The target was a DUF2513 domain-containing protein from Cyanophyceae, possibly a single domain of it, with the sequence: MKRNWDLLRWILNQAESCDAGYPIVVTDKAQYSSRHYKLNIGEHNFEEVCEHILLLGDAGFAEVRDLGRGFDAPSGVVIDRLTMTGHDFLDTARDDTRWKKVMAIVQEKGGAVTIGVLIQILSTLMKQSFGL

The starting design was a helical minibinder of 94 residues: DLKEYFDDLDVLYLILKSYNKDSPNKILKKIVKILKKILKILAKKDDKKSYKKASKKAKKYIKLILKDKKTDKKIKRLVDEAKEVLKEIKKIIQ

Structure prediction before any mutation:
């Protein structure tokens, strides 16, 4: 499954909005029944969301847990918290105009960018908005 | 309904089990073991007496961990939620 940069940004934005007093859970069971962990994935694919949450962990943007299998339950994923690096990324990526410019650059390059290069593009465009 | 609360308890069990693996806690370890037993009792549709006995034991250890100053607040909130789910299950089965 290819990395979906829009989905990564969306997940971070949802996680920032959640109550920090509870772990943020993605599971097809907990979504239905519990308001204490409120990552509602809407129409997003469950497996894709879980995979991208694990990618956020790999990138150092969040502390995450793979819950594994319960009693006849599908797998679930937890976000314990966003890291400082995750918050910094979201702050640079939050502006829709900047994000659209970044995504256009990524698409022009055939979508083959590293997270490091993506962060550099975001930083450059952010500096331009400050007149730097 | 009973399926909904079973699923809630199963997710809470998985989360608490994961926390205890990373940062072992003797009281939490007992809670995790008892929750697993309760899930087995419910999955097999065993008798109400077995559920009530195991649920009472779980609530005892939940009361202890809620008073423990060394236990993380997130863990305390999750075990408190598990206690509420156990109460709702009890209402459904008798």

All structures described here, and all gains, losses and neutral effects, were computational estimates rather than measurements. Binder helix 1 lay across the target's strands and loops. Its Val11, Leu14 and Ile15 covered target Thr27 and Leu67, its Ser18 and Asp22 made polar contacts with target Arg65, and its Asp7 and Asp10 paired with target Lys29. Helices 1 and 2 together enclosed Phe71 in a target loop, while helix 4 rested on the loop around target Pro23. This design served as the initial lead.

In design 1, Asp8→Tyr, Ser18→Trp and Glu81→Ile were predicted to render the binder far less potent. The original residues had hydrogen-bonded to target Ser33, Arg65 and Ser34, respectively. Bulkier, greasier replacements probably suited these polar sites poorly, but the variant could not be placed reliably, and the cause remained uncertain.

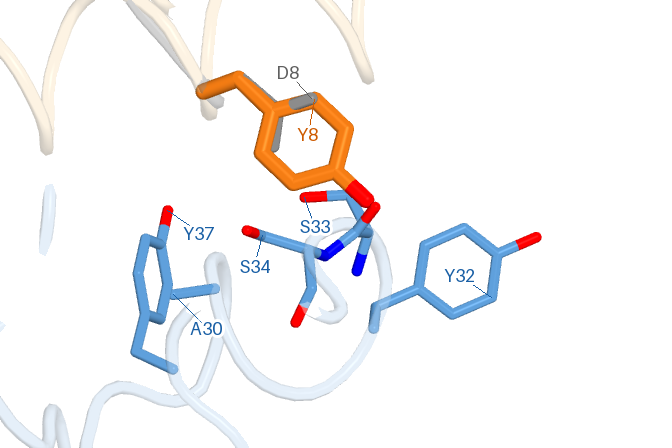
Asp8→Tyr overlaid on the earlier pose near target Tyr32 and Ser33, with the old side chain gray, the new one orange and target residues blue. The close-ups each come from a single predicted structure, whose polar contacts are dashed; the text counts only contacts that most of the models share.

Design 2, with Tyr19→Phe and Glu81→Lys, was expected to bind much less tightly than the current lead. Phenylalanine lacks the hydroxyl through which Tyr19, on helix 1, had bonded to Asp80 in a target strand, and lysine reversed a charge on helix 4. Either change might have explained why no convincing complex emerged.

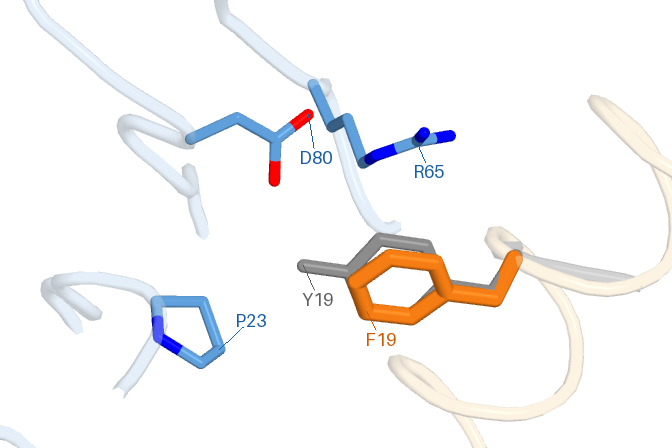
Tyr19→Phe overlaid on the earlier pose near target Arg65 and Asp80.

With Phe6→Leu, Ser18→Asp and Lys40→Gly, the computed affinity of design 3 fell sharply. Its binding mode was unresolved. Phe6 and Lys40 had both lain against target Phe71, so shrinking them may have exposed that ring, and glycine also tends to destabilize helices. Any benefit from placing aspartate near target Arg65 was not apparent.

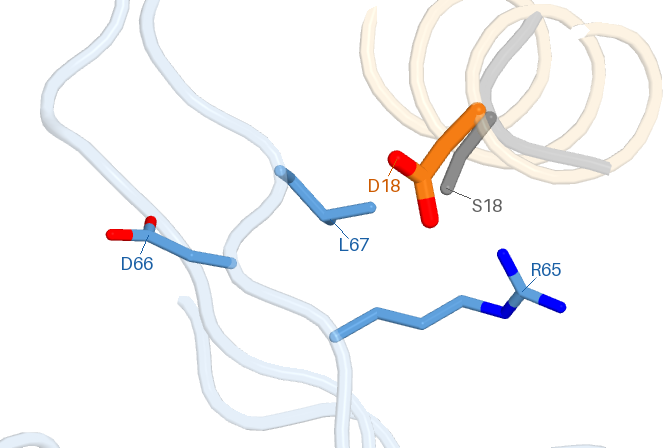
Ser18→Asp overlaid on the earlier pose near target Arg65 and Leu67.

In design 4, Glu4→Arg, Ile15→Pro and Arg77→His greatly reduced predicted potency. The original side chains had touched target Ser33, Leu67 and the Gly21 loop, respectively. No dependable pose was found. Proline was the likeliest culprit, since it cannot donate a backbone hydrogen bond and sat midway along the main binding helix.

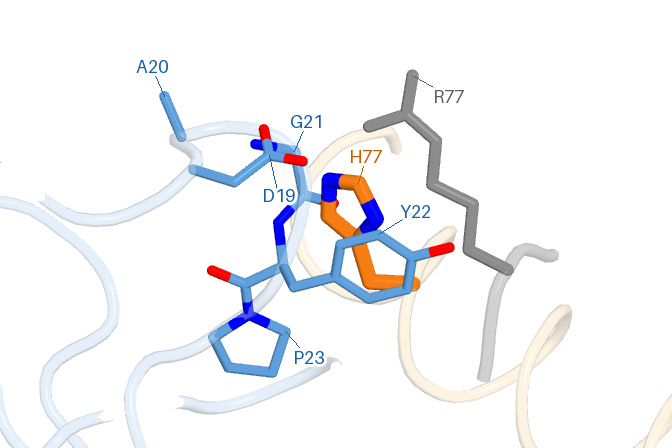
Arg77→His overlaid on the earlier pose near target Gly21 and Tyr22.

Design 5, with Ile15→Leu and Lys74→Met, was expected to bind about as well as the current lead. Leu15 reached target Val25 and Val78 in addition to Leu67. Met74, on helix 4, stayed on target Pro23 but lost lysine's contacts with Gly21, Tyr22 and the backbone of target Asp80. Gain and loss may have cancelled, and the lead was unchanged.

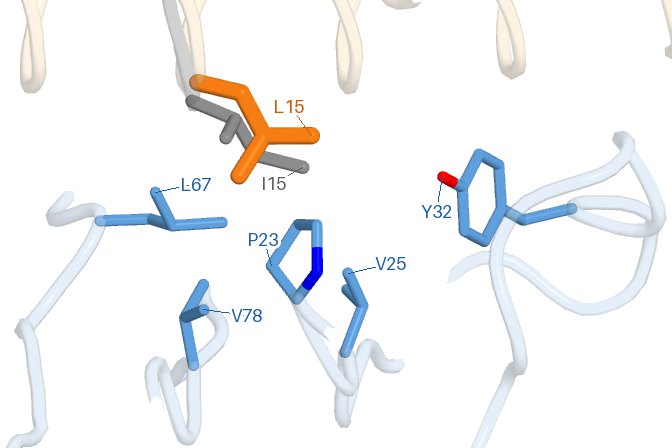
Ile15→Leu among target Val25, Leu67 and Val78.

With Leu78→Phe and Glu81→Asp, the modelled affinity of design 6 rose greatly. On helix 4, Phe78 extended beyond target Pro23 to Val25, which binder Ile15 now also reached. The shorter Asp81 gave up the bond to target Ser34 and only grazed His36, while binder Lys3 gained a salt bridge to target Asp72. Fuller coverage of the nonpolar patch was a plausible explanation, although neither mutation was tested alone. This design became the current lead.

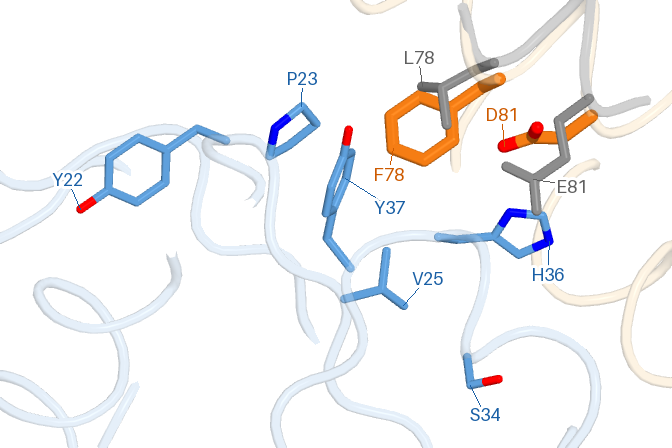
Leu78→Phe and Glu81→Asp near target Pro23, Val25, Ser34 and His36.

In design 7, Asp10→Glu, Ile34→Tyr and Arg77→Phe were predicted to make the binder less potent. Asp10 had paired with target Lys29 and bonded to the backbone of Phe71, whereas the longer glutamate held no lasting contact. Binder Phe6 and Lys3 also lost their hold on the Phe71 loop. Position 34 stayed clear of the target, and position 77 moved from target Tyr37 to His36.

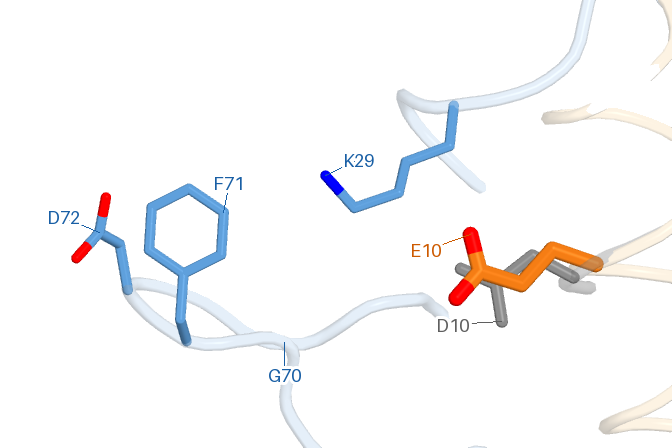
Asp10→Glu near target Lys29 and Phe71.

Design 8, with Ser18→Thr and Ala43→His, was expected to match the current lead. Thr18 kept its backbone hydrogen bond to target Arg65 but lost the side-chain one, while His43 on helix 2 reached target Phe71. The exchange apparently brought no net benefit, and neither mutation was kept.

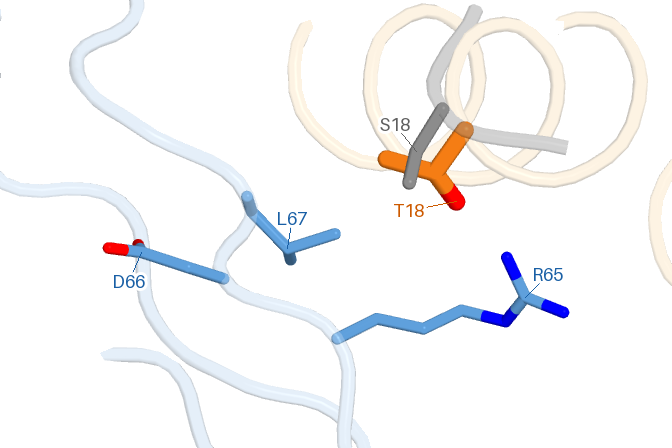
Ser18→Thr beside target Arg65.

With Tyr5→Val, Leu14→Ile and Arg77→Phe, the computed affinity of design 9 dropped steeply. Ile14 stayed on target Leu67 but traded Arg69 and Gly70 for Pro74, and the salt bridge from binder Lys3 disappeared. Branching close to the backbone may have fitted this loop poorly. Val5 made no stable contact, and Phe77 met target Pro23 and His36 without rescuing the design.

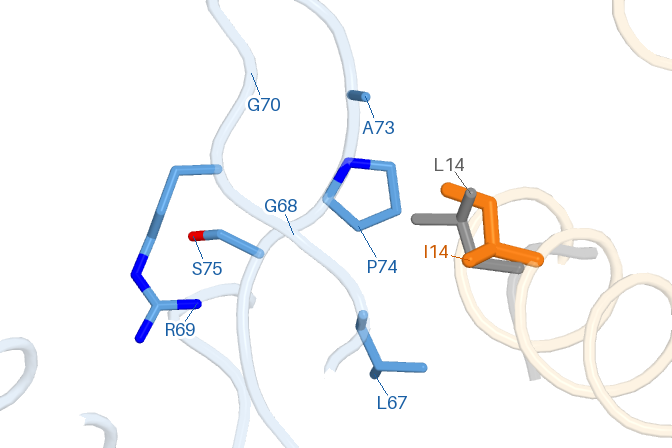
Leu14→Ile near target Leu67, Arg69, Gly70 and Pro74.

In design 10, Asp8→Asn and Asp10→Glu lowered predicted potency. Asn8 lay against target Tyr32 as aspartate had. Glu10 preserved the contacts with target Gly70 and Phe71 but lost the salt bridge to Lys29, suggesting that the same charge on a longer side chain was not equivalent.

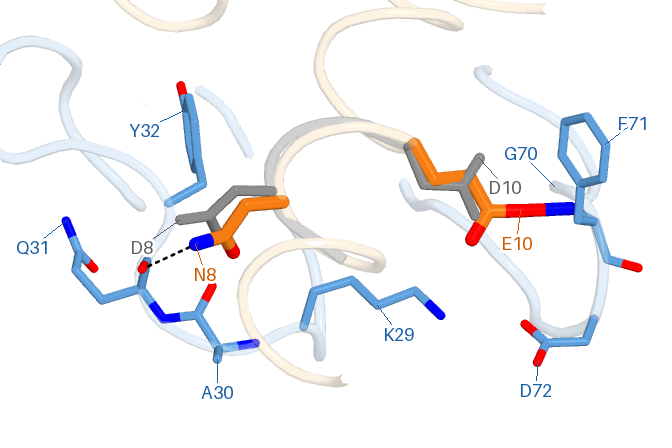
Asp8→Asn and Asp10→Glu near target Lys29, Tyr32 and Phe71.

Design 11, with Tyr5→Phe and Leu14→Met, was expected to bind less tightly than the current lead. Phe5 gained contact with target Tyr32, and Met14 touched the same target residues as leucine, namely Leu67, Arg69 and Gly70. These contacts did not account for the decline.

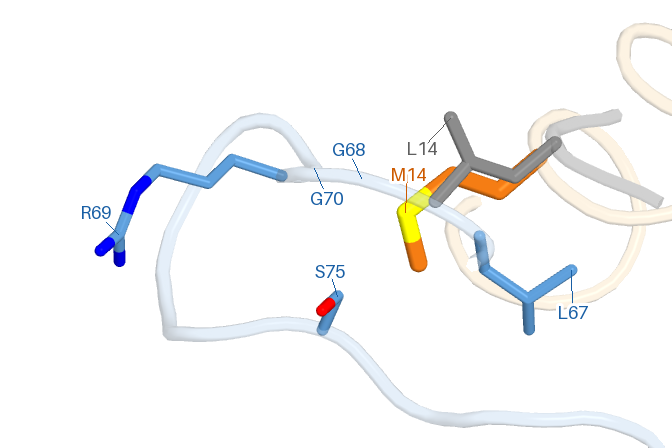
Leu14→Met near target Leu67, Arg69 and Gly70.

With Lys3→Arg, Val11→His and Asp22→Tyr, the modelled affinity of design 12 decreased greatly. The complex was too uncertain to interpret directly. Arginine retained the charge facing target Asp72, but tyrosine removed the one paired with target Arg65, and histidine may have crowded the place where Val11 met target Lys29.

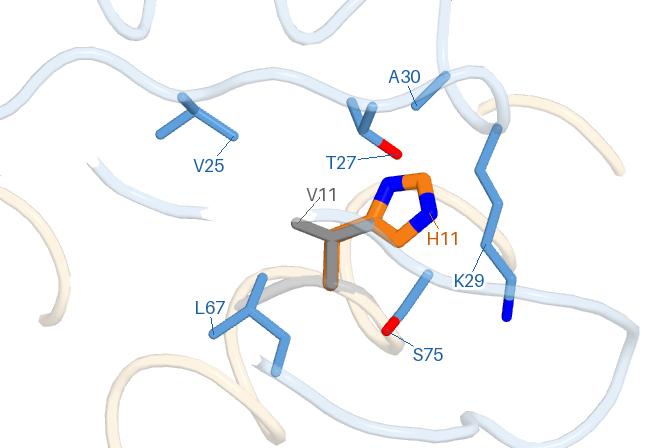
Val11→His overlaid on the earlier pose near target Thr27 and Lys29.

In design 13, Glu4→Leu and Val11→Arg were predicted to leave the binder far less potent. Again, no trustworthy arrangement was obtained. Glu4 had only brushed target Ala30, so suspicion fell on position 11, where a long, positive side chain replaced a compact one beside the positive target Lys29.

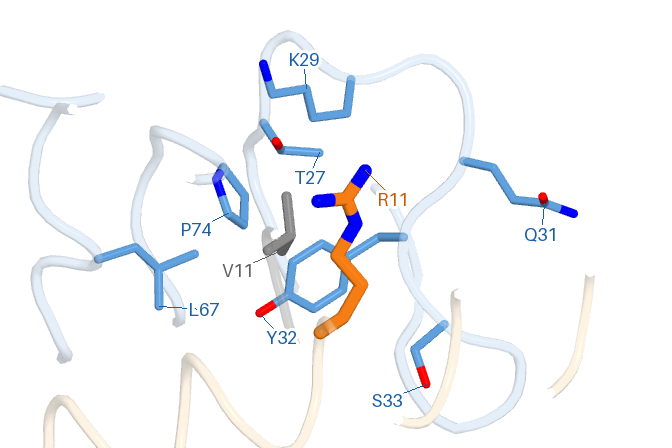
Val11→Arg near target Thr27, Lys29 and Tyr32.

Design 14, with Asp8→Asn, Leu12→Tyr and Arg77→Asn, was expected to bind more tightly than the current lead. Tyr12 reached target His36 from a helix 1 position that had made no steady contact, and Asn8 touched target Gln31 as well as Tyr32. Asn77 left target Tyr37 and only skimmed Arg35. On helix 4, Asp81 bonded to target Ser33, and Glu84 and Glu88 engaged target Tyr32. Broader coverage of this loop seemingly outweighed binder Leu14's withdrawal from target Arg69 and Gly70. All three mutations passed into the new lead, their separate effects unknown.

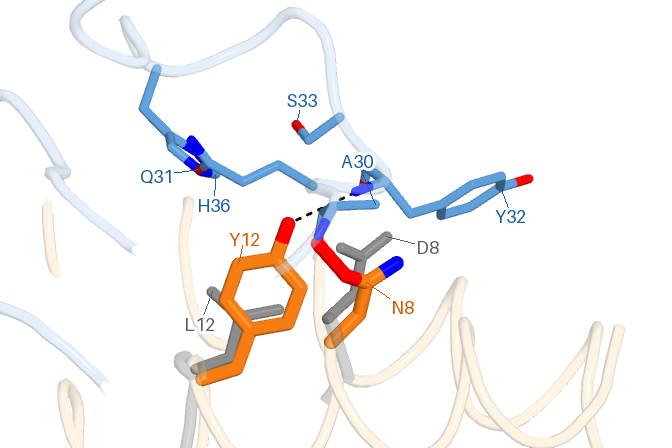
Asp8→Asn and Leu12→Tyr near target Gln31, Tyr32 and His36.

With Asp10→Glu, Lys36→Tyr and Lys90→Gly, the computed affinity of design 15 decreased. Glu10 kept aspartate's contacts, and Tyr36 on helix 2 lay more fully against target Phe71. However, binder Glu84 and Val85 lost target Tyr32. Although position 90 did not touch the target, glycine there may have loosened helix 4.

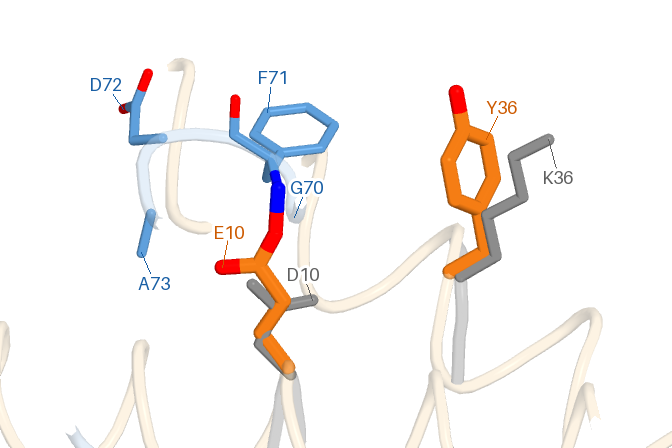
Asp10→Glu and Lys36→Tyr near target Gly70 and Phe71.

In design 16, Asp10→Glu and Asp80→Glu reduced predicted potency. Binder Asp80, on helix 4, had formed a salt bridge with target Arg35, which glutamate scarcely touched. Glu10 still bonded to the backbone of target Phe71 but shifted from Gly70 to Ala73, and binder Lys3 and Phe6 lost that loop. Side-chain length appeared to matter even when charge was conserved.

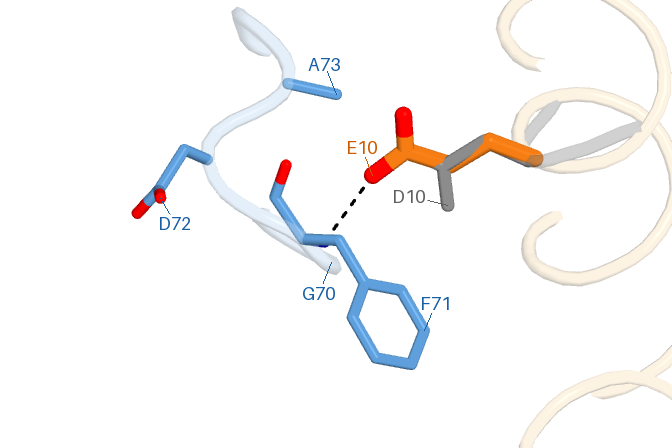
Asp10→Glu near target Gly70, Phe71 and Ala73.

Design 17, with Lys3→Glu and Glu84→Val, was expected to bind less tightly than the current lead. Reversing the charge at position 3 removed the salt bridge to target Asp72. Val84 remained on target Tyr32, but binder Tyr5 and Glu88 lost that ring. Either loss could have contributed, and binder Leu14's return to target Arg69 and Gly70 did not compensate.

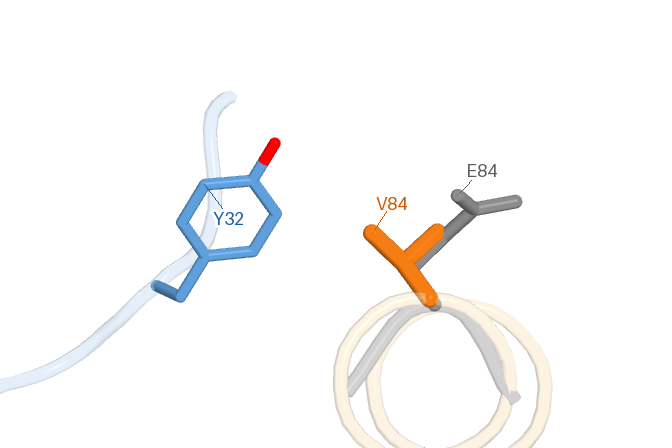
Glu84→Val beside target Tyr32.

Design 14 was therefore the best overall, with a confidently modelled interface and far stronger predicted binding than the starting design. It carried Asp8→Asn, Leu12→Tyr, Arg77→Asn, Leu78→Phe and Glu81→Asp in the sequence: DLKEYFDNLDVYYLILKSYNKDSPNKILKKIVKILKKILKILAKKDDKKSYKKASKKAKKYIKLILKDKKTDKKIKNFVDDAKEVLKEIKKIIQ

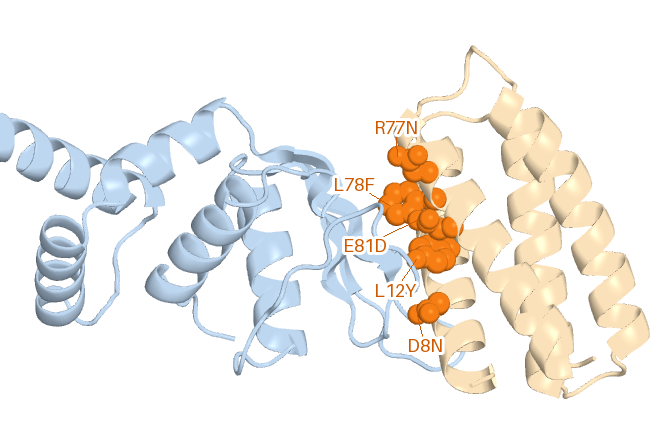
The final complex, with the target pale blue, the binder pale orange and side chains that differ from the start shown as orange spheres.

Although mutations were always tested in groups, the predictions favored a nonpolar center in which binder Leu14, Ile15 and Phe78 covered target Leu67, Val78, Val25 and Pro23, with a compact valine at position 11. Target Phe71 was enclosed by binder Phe6, Leu39 and Lys40, and its backbone was held by the short Asp10. On the other flank, the preferred binder met the target loop from Gln31 to His36 with Asn8, the aromatic Tyr12, and the acidic Asp81, Glu84 and Glu88.

Around this center, the predictions favored complementary polar groups: binder Lys3 for target Asp72, binder Asp80 for target Arg35, binder Ser18 and Asp22 for target Arg65, and the hydroxyl of binder Tyr19 for target Asp80. They disfavored designs with glutamate at position 10, large polar side chains at 11, isoleucine or methionine at 14, phenylalanine at 77, or a proline or glycine introduced into the binding helices.